Sequential substitutions in a nanobody against a GIY-YIG nuclease family protein

An exposed phenylalanine on a target helix, flanked by arginines, is the most distinctive feature of the site studied here. It offers a binder a greasy aromatic face in strongly positively charged surroundings. The target is a GIY-YIG nuclease family protein from Rhodobacterales, and the binder is a nanobody of 117 residues. All structures and all changes in binding reported here are computed; none has been measured.

Target sequence: MAIDRRAARAAWKQRDEIWTIYAARTGGQVWVGVTRDVEAIRNRLSFTLRMQDCRTKGMQAAWDGNLEIEALEELDPTLSPMARRDTAQERRDHWCETLGATAIEA
Starting nanobody: EVQLVESGGGLVQTGGSLRLSCTASGSISSILAEGWYRQVPGTQYELVAGINSNGRTAYEDSVKGRFTISRDNAKNTLYLQMNSLKPEDTGMYYCAGDYPGEDALSWGQGTQVTVSS

Residues are numbered sequentially along each chain. The phenylalanine is target Phe47, with target Arg44 and Arg50 on the same helical stretch and Met51, Gln52, Asp53 and Arg55 just beyond. In the starting model, binder Tyr37, Leu47, Asp98 and Leu105 all pack against Phe47. Substitutions are tried in rounds, each on the running best, which at first is the starting nanobody.

Round 1. The substitution is D98N, in CDR3. Asp98 forms a salt bridge with target Arg44 and packs on Phe47 and Thr48. Predicted affinity stays about level, so the running best is unchanged. Asn98 keeps the packing and a hydrogen bond to Arg44, which probably makes up for the lost charge.

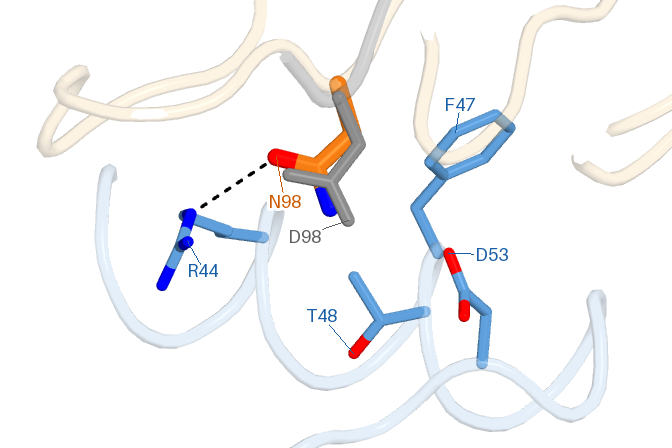
D98N in close-up, with the old side chain gray, the new one orange and target Arg44, Phe47, Thr48 and Asp53 blue. Here and below, any dashes link polar atoms that lie close in one sampled model; the text goes by what most predictions agree on, which may be fewer bonds.

Round 2. G50L adds a side chain in CDR2, where Gly50 makes only slight contact with target Met51. The variant ranks far worse, and the starting nanobody remains the running best. The complex cannot be modelled with confidence, so there are no new contacts to read; the likeliest problem is the bulk of leucine where there was no side chain at all.

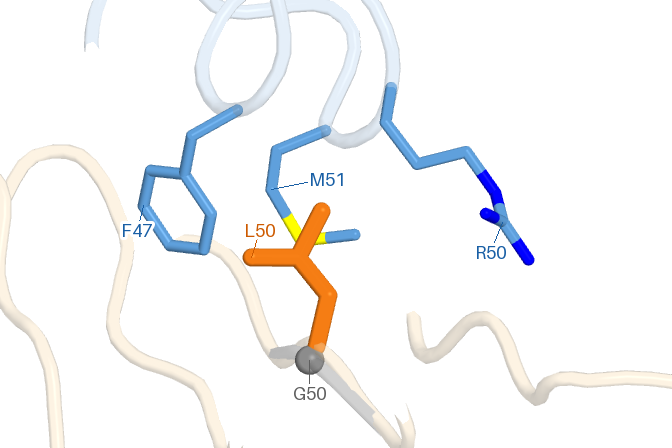
G50L, laid onto the earlier design's pose, near target Phe47, Arg50 and Met51.

Round 3. L105I exchanges one hydrophobic residue for another of equal size in CDR3. Leu105 packs on target Asn43, Arg44 and Phe47. The substitution is predicted to weaken binding and is not kept. No reliable placement emerges for Ile105. Since size and greasiness hardly change, the shape of the side chain may be what matters.

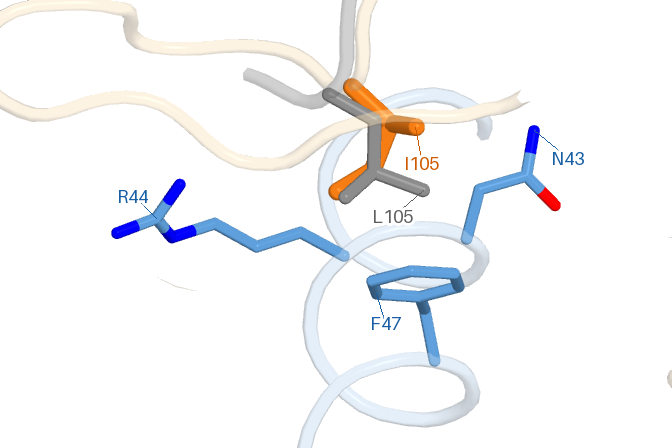
L105I beside target Asn43, Arg44 and Phe47.

Round 4. N52Y alters CDR2, where the side chain of Asn52 hydrogen-bonds to the backbone of target Met51. The change is predicted to destabilize the complex by a large margin, and Asn52 stays. The model gives no trustworthy contacts for Tyr52, whose much larger ring probably does not fit in the space asparagine occupies.

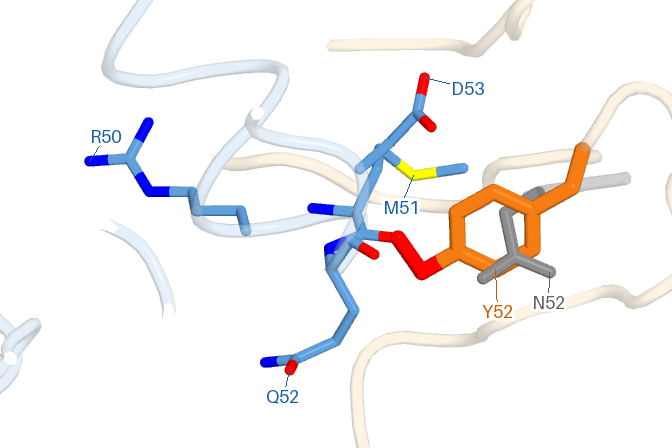
N52Y near target Arg50, Met51, Gln52 and Asp53.

Round 5. N52D tests the same position with a residue of nearly the same size, putting a negative charge in place of the amide that bonds to the Met51 backbone. Affinity is expected to be greatly reduced, and the running best stands. Again the pose is too uncertain to interpret. With size almost constant, the loss of the neutral amide is the probable cause.

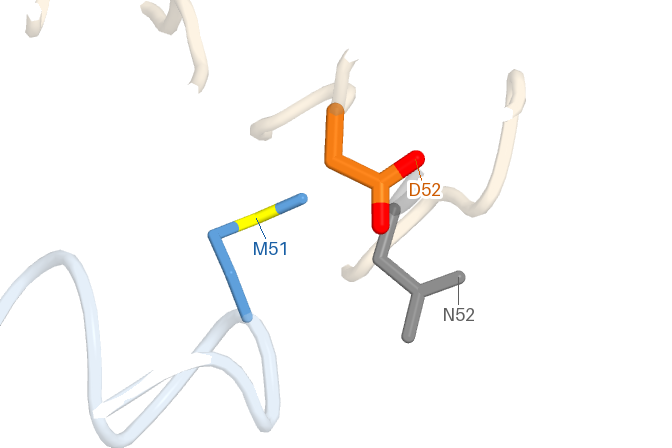
N52D near target Met51.

Round 6. L105W returns to the CDR3 leucine that packs on target Asn43, Arg44 and Phe47, this time with a large aromatic side chain. It ranks worse than the running best and is dropped. Trp105 has no dependable modelled position; its extra bulk is a plausible reason, even with an aromatic neighbor in Phe47.

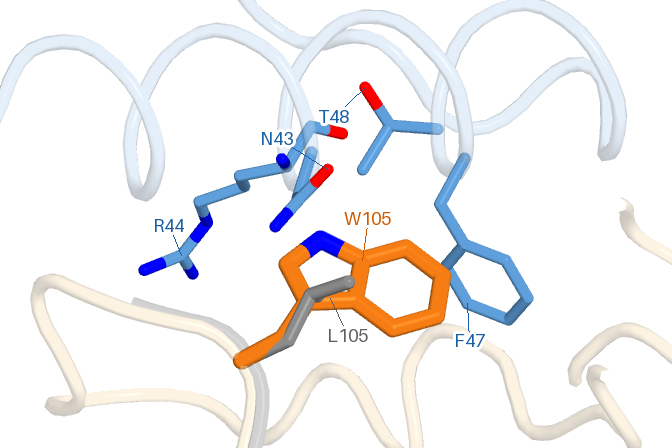
L105W, laid onto the earlier design's pose, near target Asn43, Arg44, Phe47 and Thr48.

Round 7. L105S replaces the same leucine, and its packing on Asn43, Arg44 and Phe47, with a small polar residue. Predicted affinity falls sharply, so Leu105 is retained. The computed complex is not firm enough to show what Ser105 touches, but serine has little hydrophobic surface to offer Phe47, which likely explains the drop.

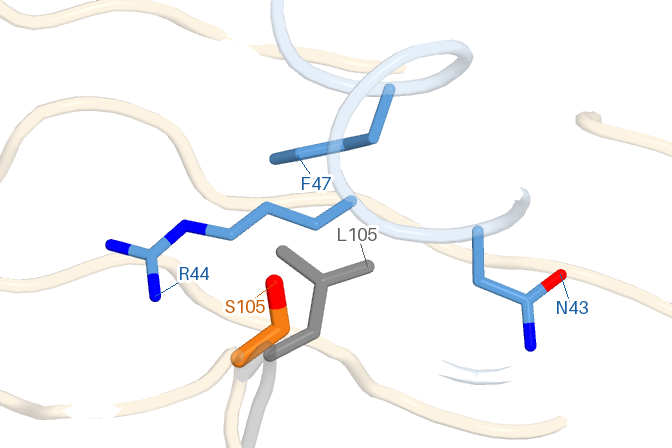
L105S, laid onto the earlier design's pose, near target Asn43, Arg44 and Phe47.

Round 8. Y59L is a CDR2 substitution at a residue whose backbone, not its side chain, hydrogen-bonds to target Arg50. The variant ranks on a par with the running best and is not carried forward. Leu59 shows no lasting contact with the target. The tyrosine side chain made none either, which may be why its removal costs so little.

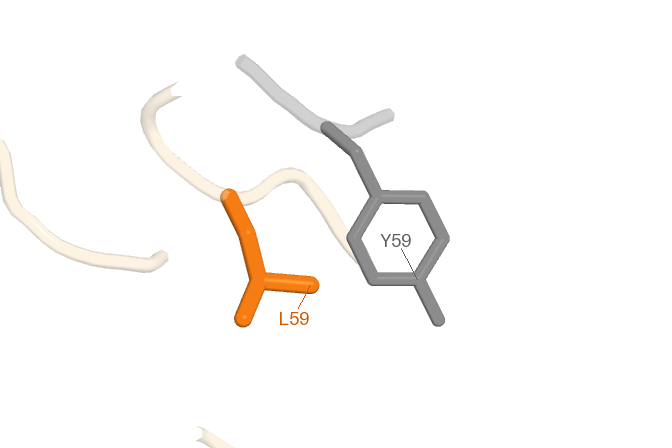
Y59L, with no target residue close enough to be drawn.

Round 9. R56F changes a CDR2 arginine that packs on target Gln52. This substitution is predicted to strengthen binding by a wide margin, and the nanobody carrying Phe56 becomes the running best. Phe56 packs on Met51 as well as Gln52, and binder Ala33 gains packing on Asp53. A hydrophobic ring probably suits Met51 better than a charged chain does.

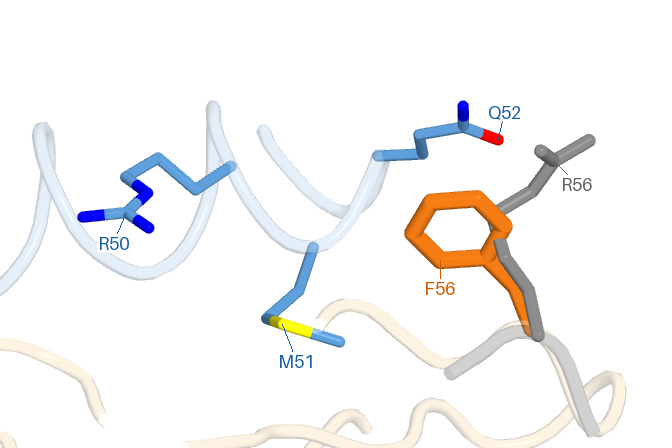
R56F near target Arg50, Met51 and Gln52.

Round 10. Two substitutions are made together on the Phe56 design: L32K in CDR1 and N52R in CDR2. Leu32 packs on target Arg55, and the Asn52 side chain bonds to the Met51 backbone. The pair ranks far worse and is set aside. Lys32 hardly meets Asp53 or Arg55. Arg52 gains a salt bridge with Asp53, packing on Met51 and Asp53, and a hydrogen bond to the Gln52 backbone, while Ala33 loses its packing on Asp53 and Asp98 its packing on Thr48. The new salt bridge evidently does not offset the losses, though the pair alone cannot show which change does more harm.

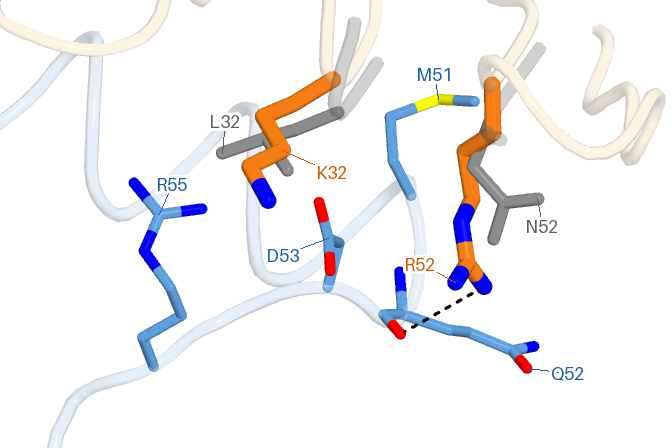
L32K and N52R near target Met51, Gln52, Asp53 and Arg55.

Round 11. A58K lengthens a CDR2 side chain that only grazes target Met51. Predicted affinity is essentially unchanged, and Ala58 stays in the running best. Lys58 now packs on Arg50. Added contact and the closeness of two positively charged residues may roughly cancel.

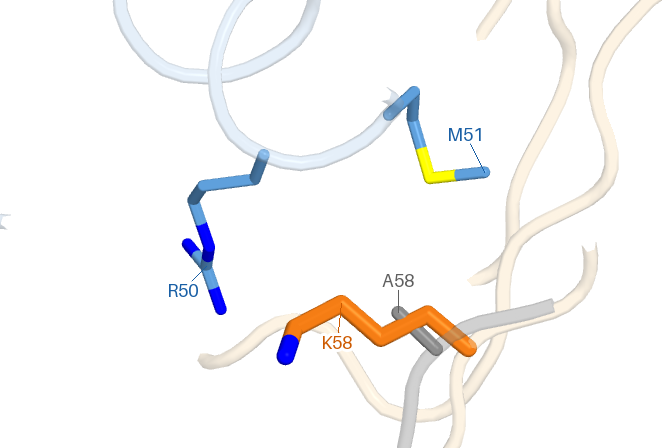
A58K near target Arg50 and Met51.

Round 12. L32R puts a positive charge where Leu32 packs on target Arg55. The result is no clear shift in predicted binding, and the leucine is kept. Arg32 still packs on Arg55 but brings a like charge close to it, so preserved contact may be balancing repulsion.

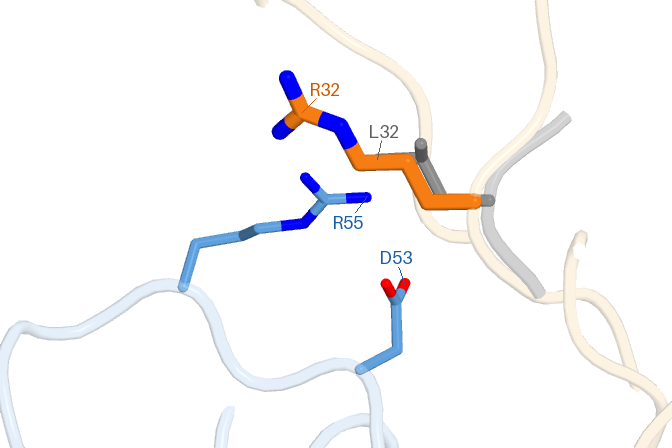
L32R near target Asp53 and Arg55.

Round 13. N52R is now made alone, again replacing the side chain that bonds to the Met51 backbone. It is expected to reduce affinity, and Asn52 remains. Arg52 packs on Met51 and Asp53 and bonds to the Gln52 backbone, yet Ala33 loses its packing on Asp53 and Asp98 its packing on Thr48. The larger, charged side chain probably disturbs its surroundings more than its own contacts repay.

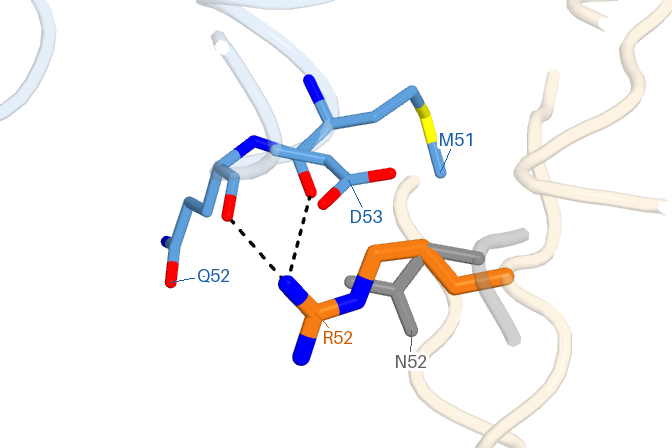
N52R near target Met51, Gln52 and Asp53.

Round 14. A104Y enlarges a CDR3 residue that makes only marginal contact with target Ala40 and Arg44. The variant ranks better and becomes the running best, now carrying Phe56 and Tyr104. Tyr104 hydrogen-bonds to Thr35 and to the backbone of Arg36, and packs on Ala40 and Ile41; the backbone of binder Asp103 also gains a hydrogen bond to Arg44. A large side chain able both to pack and to hydrogen-bond likely exploits surface that alanine leaves empty.

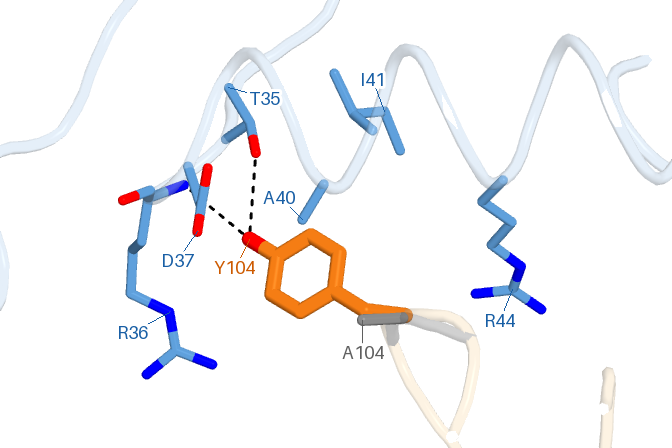
A104Y near target Thr35, Arg36, Asp37, Ala40, Ile41 and Arg44.

Round 15. L105D places a negative charge at the leucine that packs on target Asn43, Arg44 and Phe47. It is predicted to destabilize the complex severely, and the running best holds. No contacts can be read with confidence. Although Arg44 is nearby, a charged group is a poor substitute for hydrophobic packing on Phe47, which is the probable reason.

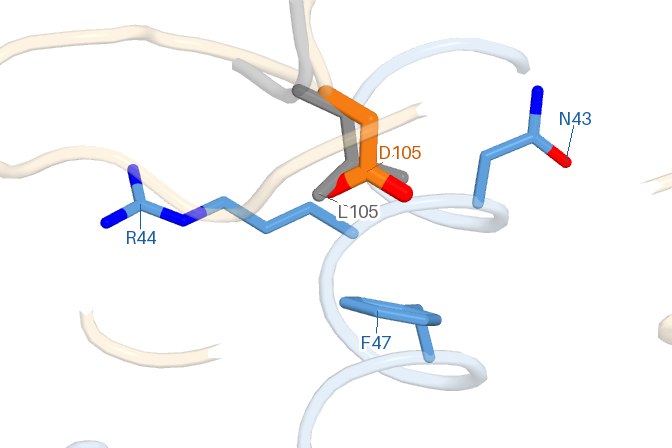
L105D, laid onto the earlier design's pose, near target Asn43, Arg44 and Phe47.

Round 16. L32H and Y104F are introduced together. Leu32 packs on target Arg55; Tyr104 bonds to Thr35 and the Arg36 backbone and packs on Ala40 and Ile41. The pair is predicted to enhance affinity and is adopted as the running best. His32 packs on Asp53 and Arg55 and hydrogen-bonds to Arg55. Phe104 gives up both of tyrosine's hydrogen bonds but packs on Arg36, Asp37, Ala40 and Ile41, while the backbone bond from binder Glu102 to Arg44 is lost. Wider packing may outweigh the lost bonds, but the gain cannot be assigned to either substitution.

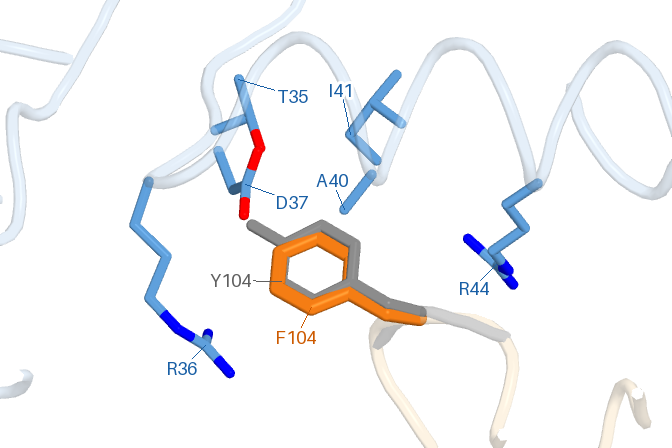
Y104F near target Thr35, Arg36, Asp37, Ala40, Ile41 and Arg44.

The best design overall is this last one, which carries L32H, R56F and A104F relative to the start and is predicted to bind far better than it.

Final nanobody: EVQLVESGGGLVQTGGSLRLSCTASGSISSIHAEGWYRQVPGTQYELVAGINSNGFTAYEDSVKGRFTISRDNAKNTLYLQMNSLKPEDTGMYYCAGDYPGEDFLSWGQGTQVTVSS

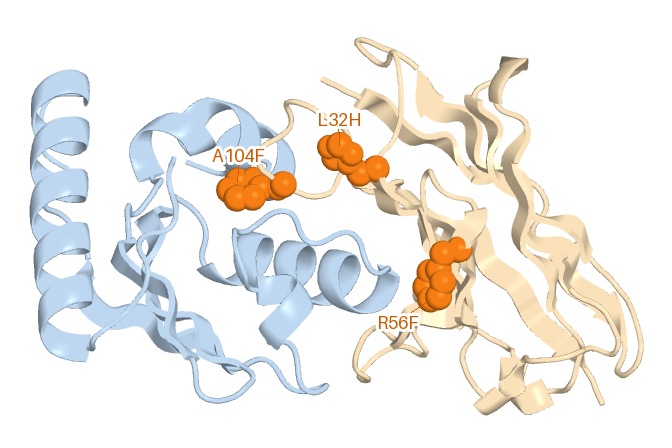
The whole final complex, with the target pale blue, the binder pale orange and the side chains that differ from the start shown as orange spheres.

For this target, the predictions favor a hydrophobic core around Phe47, with Leu105 at its center. Isoleucine, tryptophan, serine and aspartate all rank worse there, so both greasiness and shape seem to count. Position 52 favors a neutral asparagine that can reach the Met51 backbone; tyrosine, aspartate and arginine all lose ground. Position 50 is best left as glycine, judging by the single leucine tried.

Gains come from aromatic side chains at the rim. Phenylalanine at 56 suits Met51 and Gln52, and a large aromatic at 104 covers Ala40 and Ile41. Whether phenylalanine truly beats tyrosine at 104 is unsettled, because it arrived together with His32. Position 32 tolerates arginine, and histidine is promising but untested alone. At 98, either aspartate or asparagine can serve Arg44, while 58 and 59 appear forgiving in the one substitution tried at each. What to avoid is bulk or charge forced into the tight positions 50, 52 and 105, even when an oppositely charged target residue lies within reach.